# Side-chain replacements in a nanobody against an HTH HARE-type domain

The target was an HTH HARE-type domain-containing protein from the Parcubacteria group.

Target sequence: MNKQAEGLVNQIKGLIDELAQMTDSSSKKVNSKGASTVEKTKGAIGGLNILLKEGFFDTPQDLSSVLKKLQEIGRYYPRPSVAMNLLNLTKKRILTRIKNKTTKGWQYVIHK

Starting nanobody, numbered sequentially along the chain: EVQLVESGGGLVQAGGSLRLSCVASGIDIKYDTLAWYRQPPGNERDWVATITVEGTTYADSVKGRFTVSRDNAKNTLYLQMNSLEPEDTATYYCWDENRVIWGQGTLVTVSS

A model of the two together, with the target as the first chain:
Amino acid sequence: MNKQAEGLVNQIKGLIDELAQMTDSSSKKVNSKGASTVEKTKGAIGGLNILLKEGFFDTPQDLSSVLKKLQEIGRYYPRPSVAMNLLNLTKKRILTRIKNKTTKGWQYVIHK
Amino acid sequence: EVQLVESGGGLVQAGGSLRLSCVASGIDIKYDTLAWYRQPPGNERDWVATITVEGTTYADSVKGRFTVSRDNAKNTLYLQMNSLEPEDTATYYCWDENRVIWGQGTLVTVSS
């Protein structure tokens, strides 16, 4: 198994763990402040890993598109938290950043 | 060293005004997407205002009262806050979206 395949397997295992935690959280009643804080801090990477598995980043996506897609799958995270996690995925060479010449913003796409 | 440093916070009476500054060093903010966020005591960090090369946007709660601007010569982002209300009490943070960095924050307290 090459290094790229090993990396993907590890990401999938992480996604399974995140999904399991979310299923438990959605079945529990918690105060909105505490539940919101934990989910937003920890769950942002979990949501992004779901989008990675679904092939969302096979085409370049800007931060707004990522946030919208996360919302469509029921995941609501602060914009800076998603931005920080996207940057971290770029540092890990899971994604790469492409600068949009017109908007000057970043687009994120799977690293090849 | 790359930094964003906020200043201008303090204690102000309801109905009063303050101008916050965020001075950037080690980076050039001229074309960056910049934003102000605020964190009320015991609460999550909320979006306040954004400035891009294309324009400005504001949270509904501050429209008509707050104005975000930048001075590229001084490498500084501003937030002019008018008609302050006790609900505006928070630590205010400067955010550079392109660089994915926060400032250290400046406290604004609005007394009734």
């Amino acid at each position: 198994m090459n290094k790229q395949a090993e990396g993907l397997v590890n990401q999938i295992k992480g996604l399974i763990d995140e999904l399991a935690q979310m299923t438990d959280s959605s079945s529990k009643k918690v105060n909105s402040k505490g539940a919101s804080t934990v989910e937003k801090t920890k769950g942002a990477i979990g949501g992004l890993n779901i989008l990675l598995k679904e092939g969302f980043f096979d085409t370049p996506q800007d931060l707004s598109s990522v946030l919208k897609k996360l919302q469509e799958i029921g995941r609501y995270y602060p914009r800076p938290s998603v931005a920080m996690n996207l940057l971290n995925l770029t540092k890990k060479r899971i994604l790469t950043r492409i600068k949009n010449k017109t908007t000057k913003g970043w687009q994120y796409v799977i690293h090849k | 060293e790359v930094q964003l440093v906020e200043s201008g916070g303090g204690l102000v009476q309801a109905g009063g005004s303050l101008r916050l500054s965020c001075v950037a060093s080690g980076i050039d903010i001229k074309y960056d997407t910049l934003a102000w966020y605020r964190q009320p005591p015991g609460n999550e960090r909320d979006w306040v205002a954004t400035i891009t090369v294309e324009g400005t946007t504001y949270a509904d709660s501050v429209k008509g009262r707050f104005t975000v601007s930048r001075d590229n010569a001084k490498n500084t982002l501003y937030l002019q806050m008018n008609s302050l209300e006790p609900e505006d009490t928070a630590t205010y943070y400067c955010w550079d979206e392109n660089r994915v960095i926060w400032g250290q924050g400046t406290l604004v307290t609005v007394s009734s």

All structures and effects on binding were computational predictions, and none was measured.

Round 1. Following W95R in CDR3, the binder was predicted to bind far more weakly than the starting design. W95 had rested against P80 and A83 on a target helix, whereas the arginine variant could not be placed reliably. A flexible, charged side chain was probably a poor substitute for an aromatic ring on this nonpolar patch. The starting design remained the incumbent, the best so far.

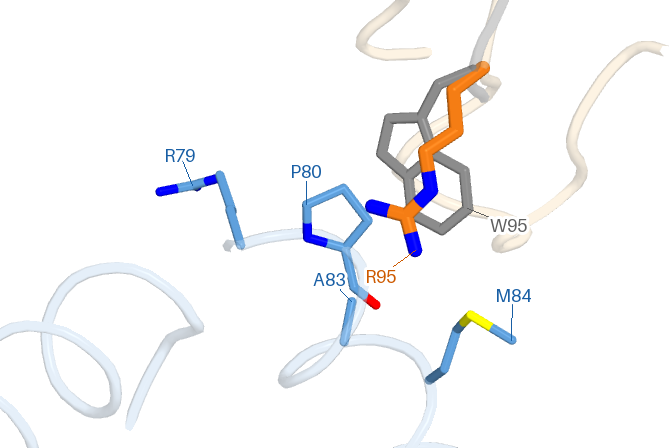
W95R beside target R79, P80, A83 and M84, with the old side chain gray, the new one orange and target residues blue. Dashes in these pictures mark polar contacts in a single prediction; the discussion ignores those that don't recur across predictions.

Round 2. The CDR3 variant V100F seemed, in the prediction, to bind far less strongly than the incumbent. Valine had lain against target M84 and L87, and phenylalanine left the binding mode uncertain. Both side chains are hydrophobic, so size or shape was the likelier problem. Valine was retained.

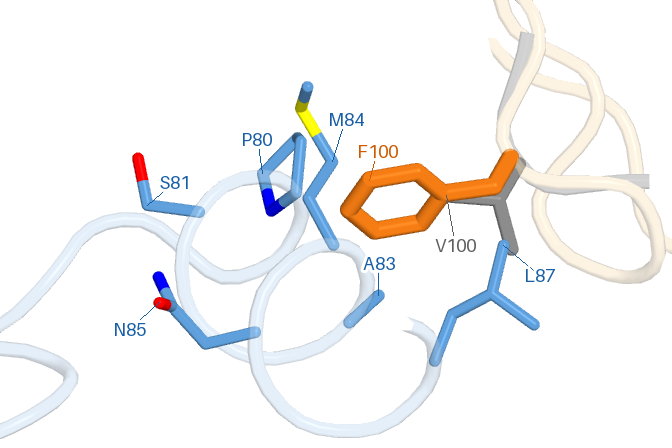
V100F near target A83, M84 and L87.

Round 3. Taken on its own, N98S in CDR3 appeared to favor predicted binding. Asparagine had hydrogen-bonded to the backbone of target K104 and made a backbone hydrogen bond with target W106. Serine kept the W106 bond and exchanged the K104 bond for a backbone bond with target R97. The binder also shifted, bringing its Y31 against target K104 and its V53 against target T103 and K104. The smaller side chain may have allowed CDR1 and CDR2 to settle onto the target. This variant became the incumbent.

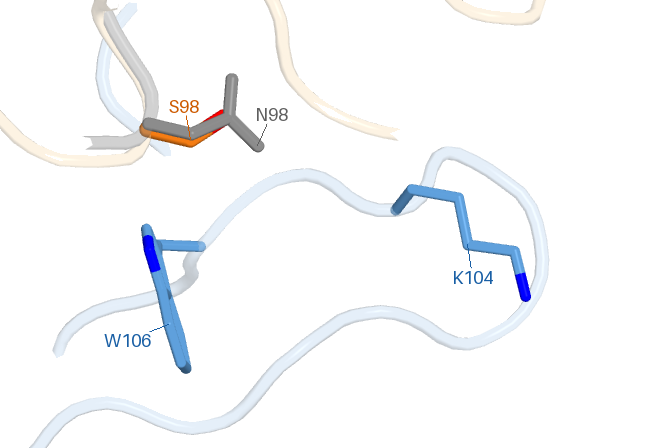
N98S with target K104 and W106.

Round 4. The predicted binding of the CDR1 variant Y31W paralleled that of the incumbent. Tyrosine and tryptophan both leaned on target K104, and the larger ring found no new partner. Y31 stayed.

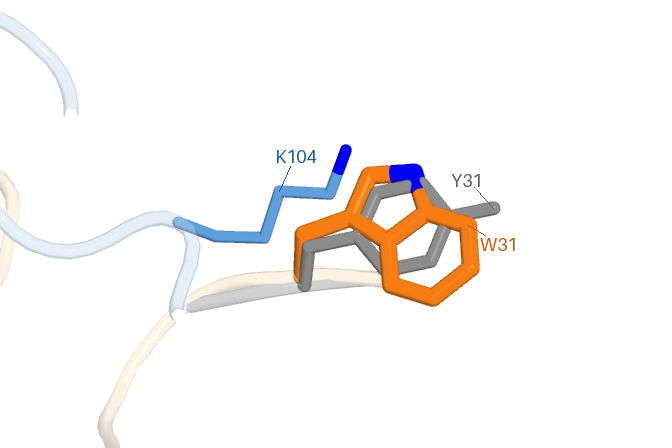
Y31W beside target K104.

Round 5. Following E97D in CDR3, modelled binding was far weaker. Glutamate had formed a salt bridge with target R79 while touching both that residue and target L63. The aspartate variant yielded no dependable complex and was dropped. Aspartate keeps the charge but is one methylene shorter, which suggested that reach mattered here.

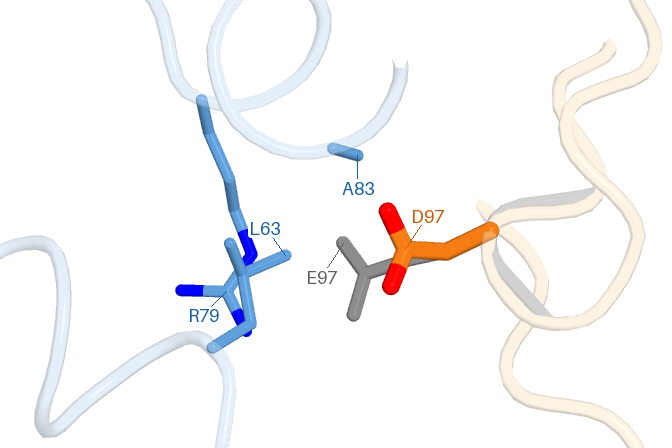
E97D with target L63, R79 and A83.

Round 6. The CDR2 variant E54L was predicted to bind more strongly than the incumbent. Both residues lay against target T103, so the contacts alone did not explain the gain. Leucine may have suited the threonine methyl group while avoiding the cost of stripping water from a carboxylate. E54L was carried forward with N98S.

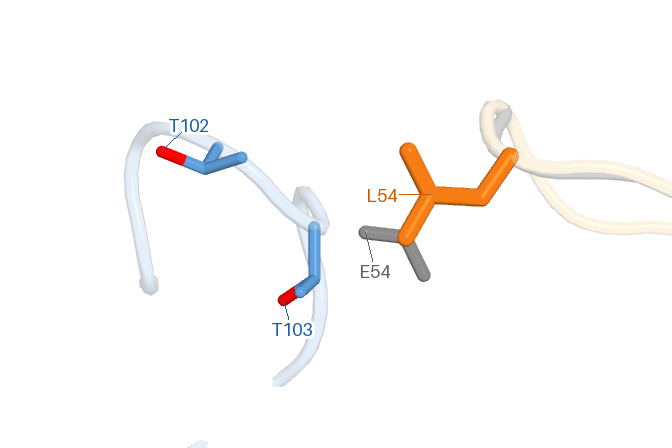
E54L near target T102 and T103.

Round 7. Taken together, L54I in CDR2 and V100E in CDR3 appeared to disfavor predicted binding strongly. L54 had touched target T103, and V100 had sat among target A83, M84 and L87, but no credible arrangement emerged for the variant. A charge on that hydrophobic patch was a plausible cause, although the replacements were not separated. Neither was kept.

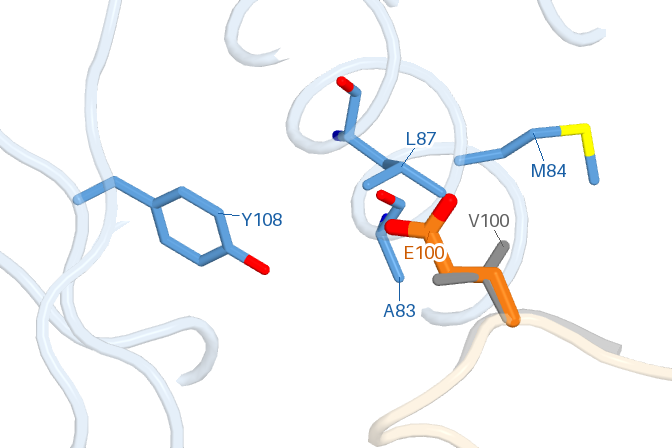
V100E with target A83, M84, L87 and Y108.

Round 8. The CDR3 variant R99T underperformed the incumbent in computed binding. Both residues only grazed target L87, yet the binder moved. Its W95 gained contact with target A83, and its S98 switched backbone bonding from target W106 to R97. Meanwhile, binder L54 left target T103, and binder E97 lost its close packing against target R79. Arginine may have helped position CDR3 indirectly, and it was retained.

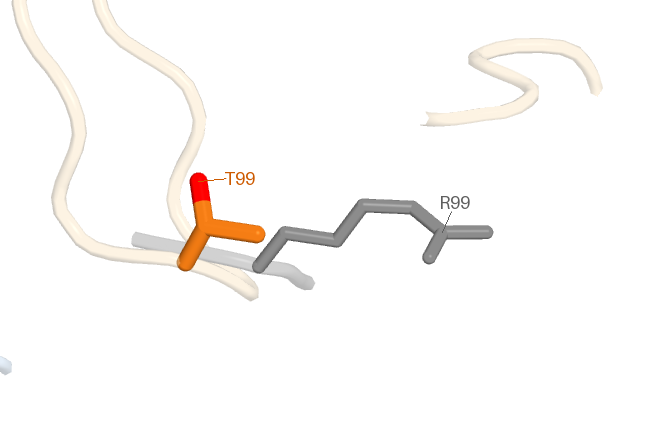
R99T, with no target residue near enough to be drawn.

Round 9. Following V100S, the binder was expected to bind far more weakly. Valine had covered target A83, M84 and L87, whereas the serine variant had no well-defined position. A small hydroxyl side chain probably could not replace that nonpolar surface, and the incumbent stood.

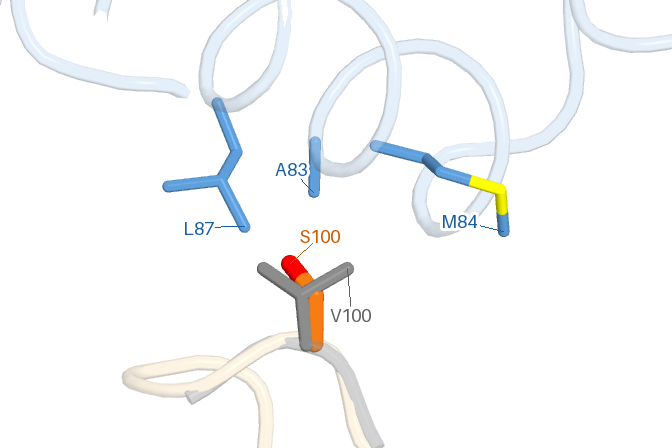
V100S beside target A83, M84 and L87.

Round 10. The S98E variant seemed, as modelled, to bind far less strongly than the incumbent. Glutamate preserved serine's backbone bond with target W106, added another with target R97 and pressed against target G105 and W106. However, the binder shifted and its L54 parted from target T103. That loss, or the cost of partly burying a charge, may have outweighed the added contacts. Serine stayed.

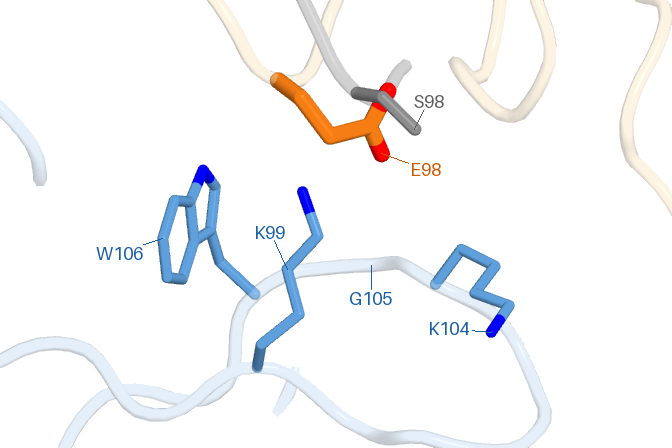
S98E with target K99, K104, G105 and W106.

Round 11. Taken on its own, S98R appeared to disfavor computed binding heavily. Serine had supported a backbone bond with target W106, but the arginine variant could not be located with confidence and was discarded. Its long, positive side chain may have been ill suited to the nearby target lysines.

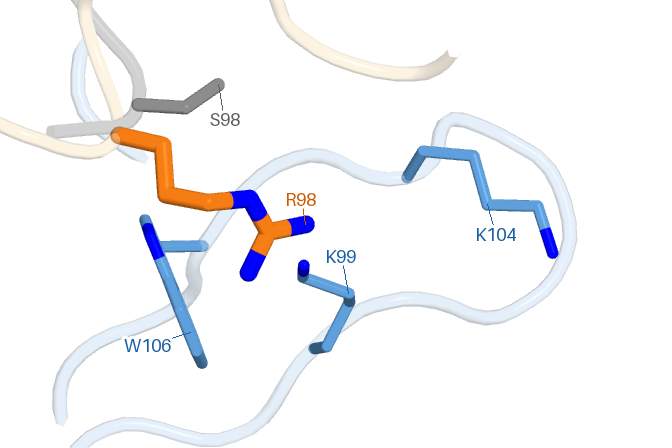
S98R near target K99, K104 and W106.

Round 12. The variant combining L54R and S98N fell far short of the incumbent in predicted binding. Leucine had touched target T103, whereas arginine found no lasting partner. Asparagine kept the backbone bond with target W106, but the binder moved and its V53 lost target T103 and K104. The loosening of CDR2 could have come from either replacement, and both were dropped.

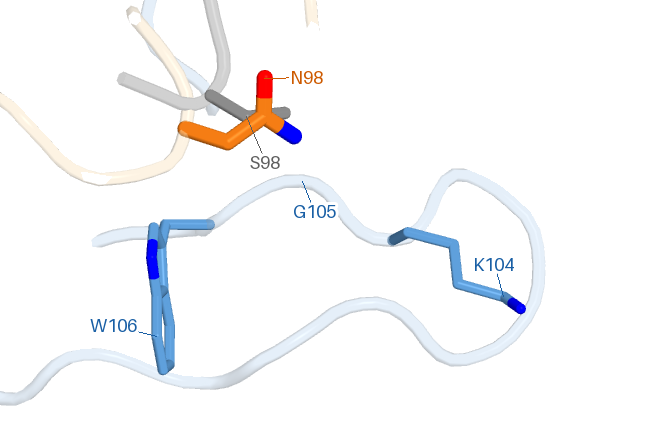
S98N with target K104, G105 and W106.

Round 13. Following W95V and S98D, both in CDR3, predicted binding was far weaker. W95 had covered target P80 and S98 had bonded with target W106, but the variant gave no trustworthy complex. Losing the ring and adding a charge each echoed an earlier setback, though their shares could not be assigned. The incumbent was unchanged.

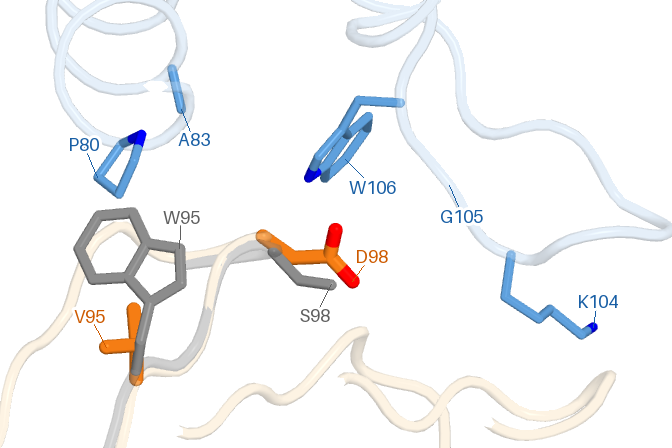
W95V and S98D with target P80, A83, K104, G105 and W106.

Round 14. The variant carrying Y31N in CDR1 and S98L in CDR3 was predicted to bind more strongly than the incumbent. Asparagine touched target K104 as tyrosine had. With the binder repositioned, leucine kept the backbone bond with target W106, added one with target R97 and lay against W106. These contacts resembled those of glutamate in round 10, so an uncharged side chain may have gained them at less cost. Neither replacement was tested alone, and both entered the new incumbent.

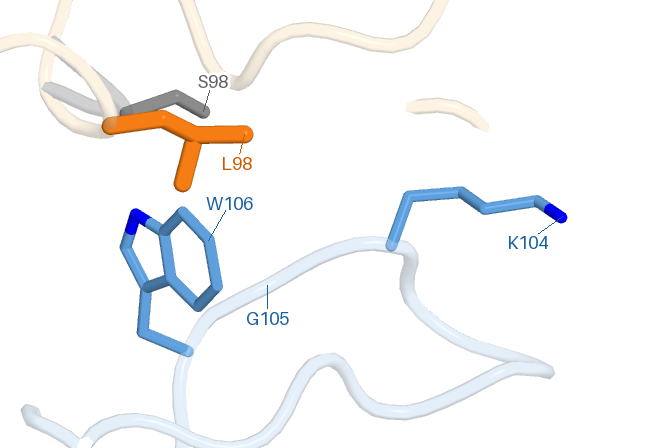
S98L beside target K104, G105 and W106.

Round 15. By itself, V100G appeared to disfavor modelled binding sharply. Glycine removed the side chain that had met target A83, M84 and L87, and the binder's placement became uncertain. Lost hydrophobic contact and a more flexible CDR3 were both possible causes. Valine was kept.

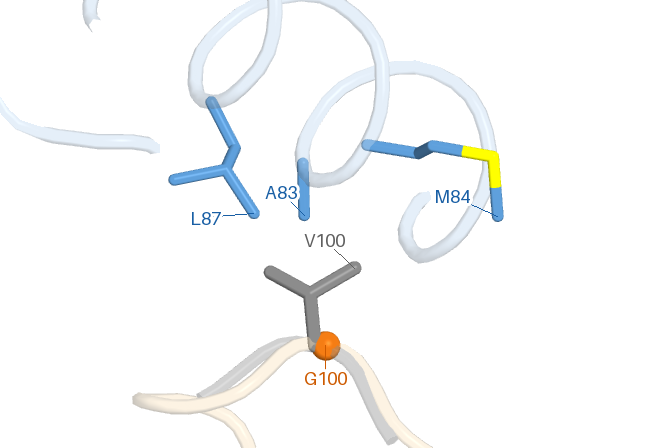
V100G with target A83, M84 and L87.

Round 16. V100F, now made in the improved design, greatly underperformed the incumbent in predicted binding. This time a complex was defined, in which phenylalanine kept valine's contacts with target A83, M84 and L87 and also reached target W106. The binder shifted so that its W95 met target M84, while its L98 lost the backbone bond with target R97. The ring apparently fitted only by displacing CDR3, and it was again rejected.

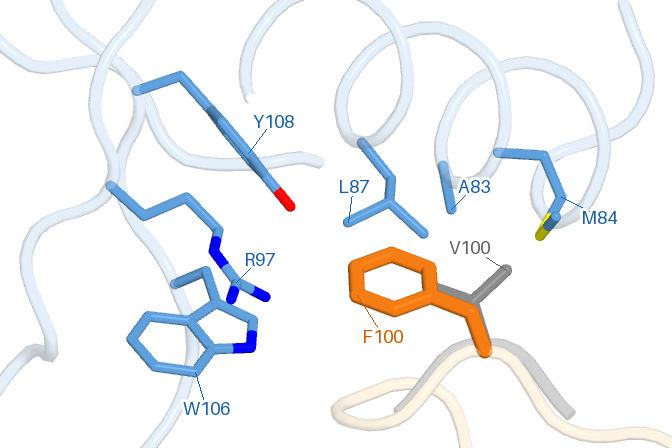
V100F among target A83, M84, L87, R97, W106 and Y108.

Round 17. Following R99Y, computed binding was far weaker. Arginine had brushed target L87, and tyrosine made no consistent contact. As the binder moved, its W95 gained target A83 and its L98 gained target K99, but L98 lost its bond with target R97 and binder L54 left target T103. As in round 8, a residue with little direct contact seemed to influence how the others sat. Arginine stayed.

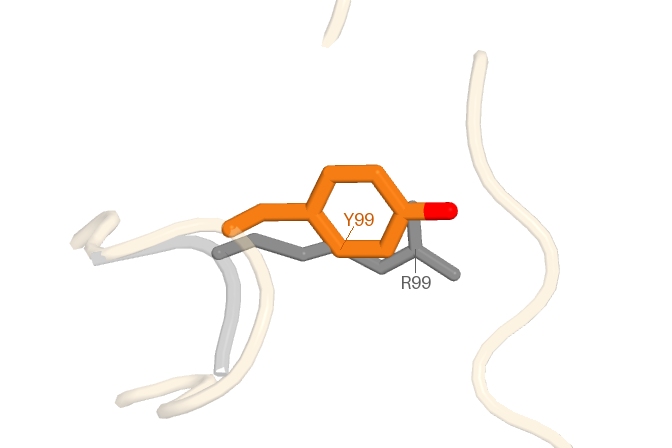
R99Y, with no target residue within drawing range.

The best design was that of round 14. It differed from the start by Y31N, E54L and N98L and was predicted to bind far more strongly, with a confidently modelled interface.

Final sequence: EVQLVESGGGLVQAGGSLRLSCVASGIDIKNDTLAWYRQPPGNERDWVATITVLGTTYADSVKGRFTVSRDNAKNTLYLQMNSLEPEDTATYYCWDELRVIWGQGTLVTVSS

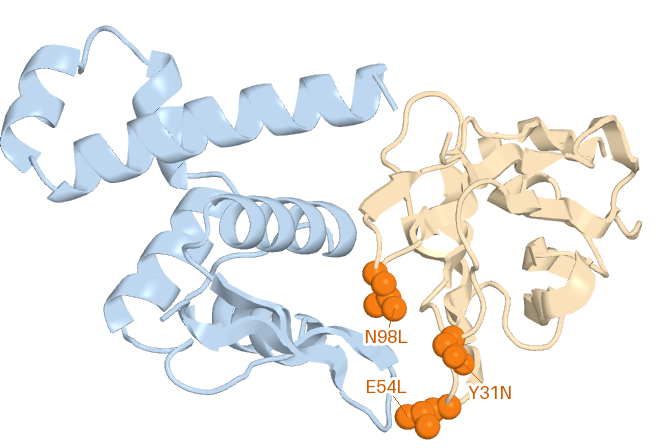
The final complex, with the target pale blue, the binder pale orange and side chains that differ from the start as orange spheres.

The predictions favored a binder whose CDR3 matched the target's helical surface closely. This meant tryptophan at 95 against target P80, glutamate at 97 with the reach to pair with target R79, and a compact, hydrophobic valine at 100 against target A83, M84 and L87. Framework residues Y37 and W102 also met target P80, and binder I101 met target Q4, but these were never varied.

Along target T103 to W106, the predictions favored nonpolar V53 and L54 in CDR2 and an uncharged residue at 98 making backbone bonds to the target strands. Leucine did best at 98, in combination with asparagine at 31 against target K104. The predictions disfavored charge at 98, arginine at 95, a shorter acid at 97, a smaller, polar or bulkier residue at 100, and threonine or tyrosine in place of binder R99. Added contacts did not improve predicted binding when the binder gave up its hold on target T103 or R97 in making them.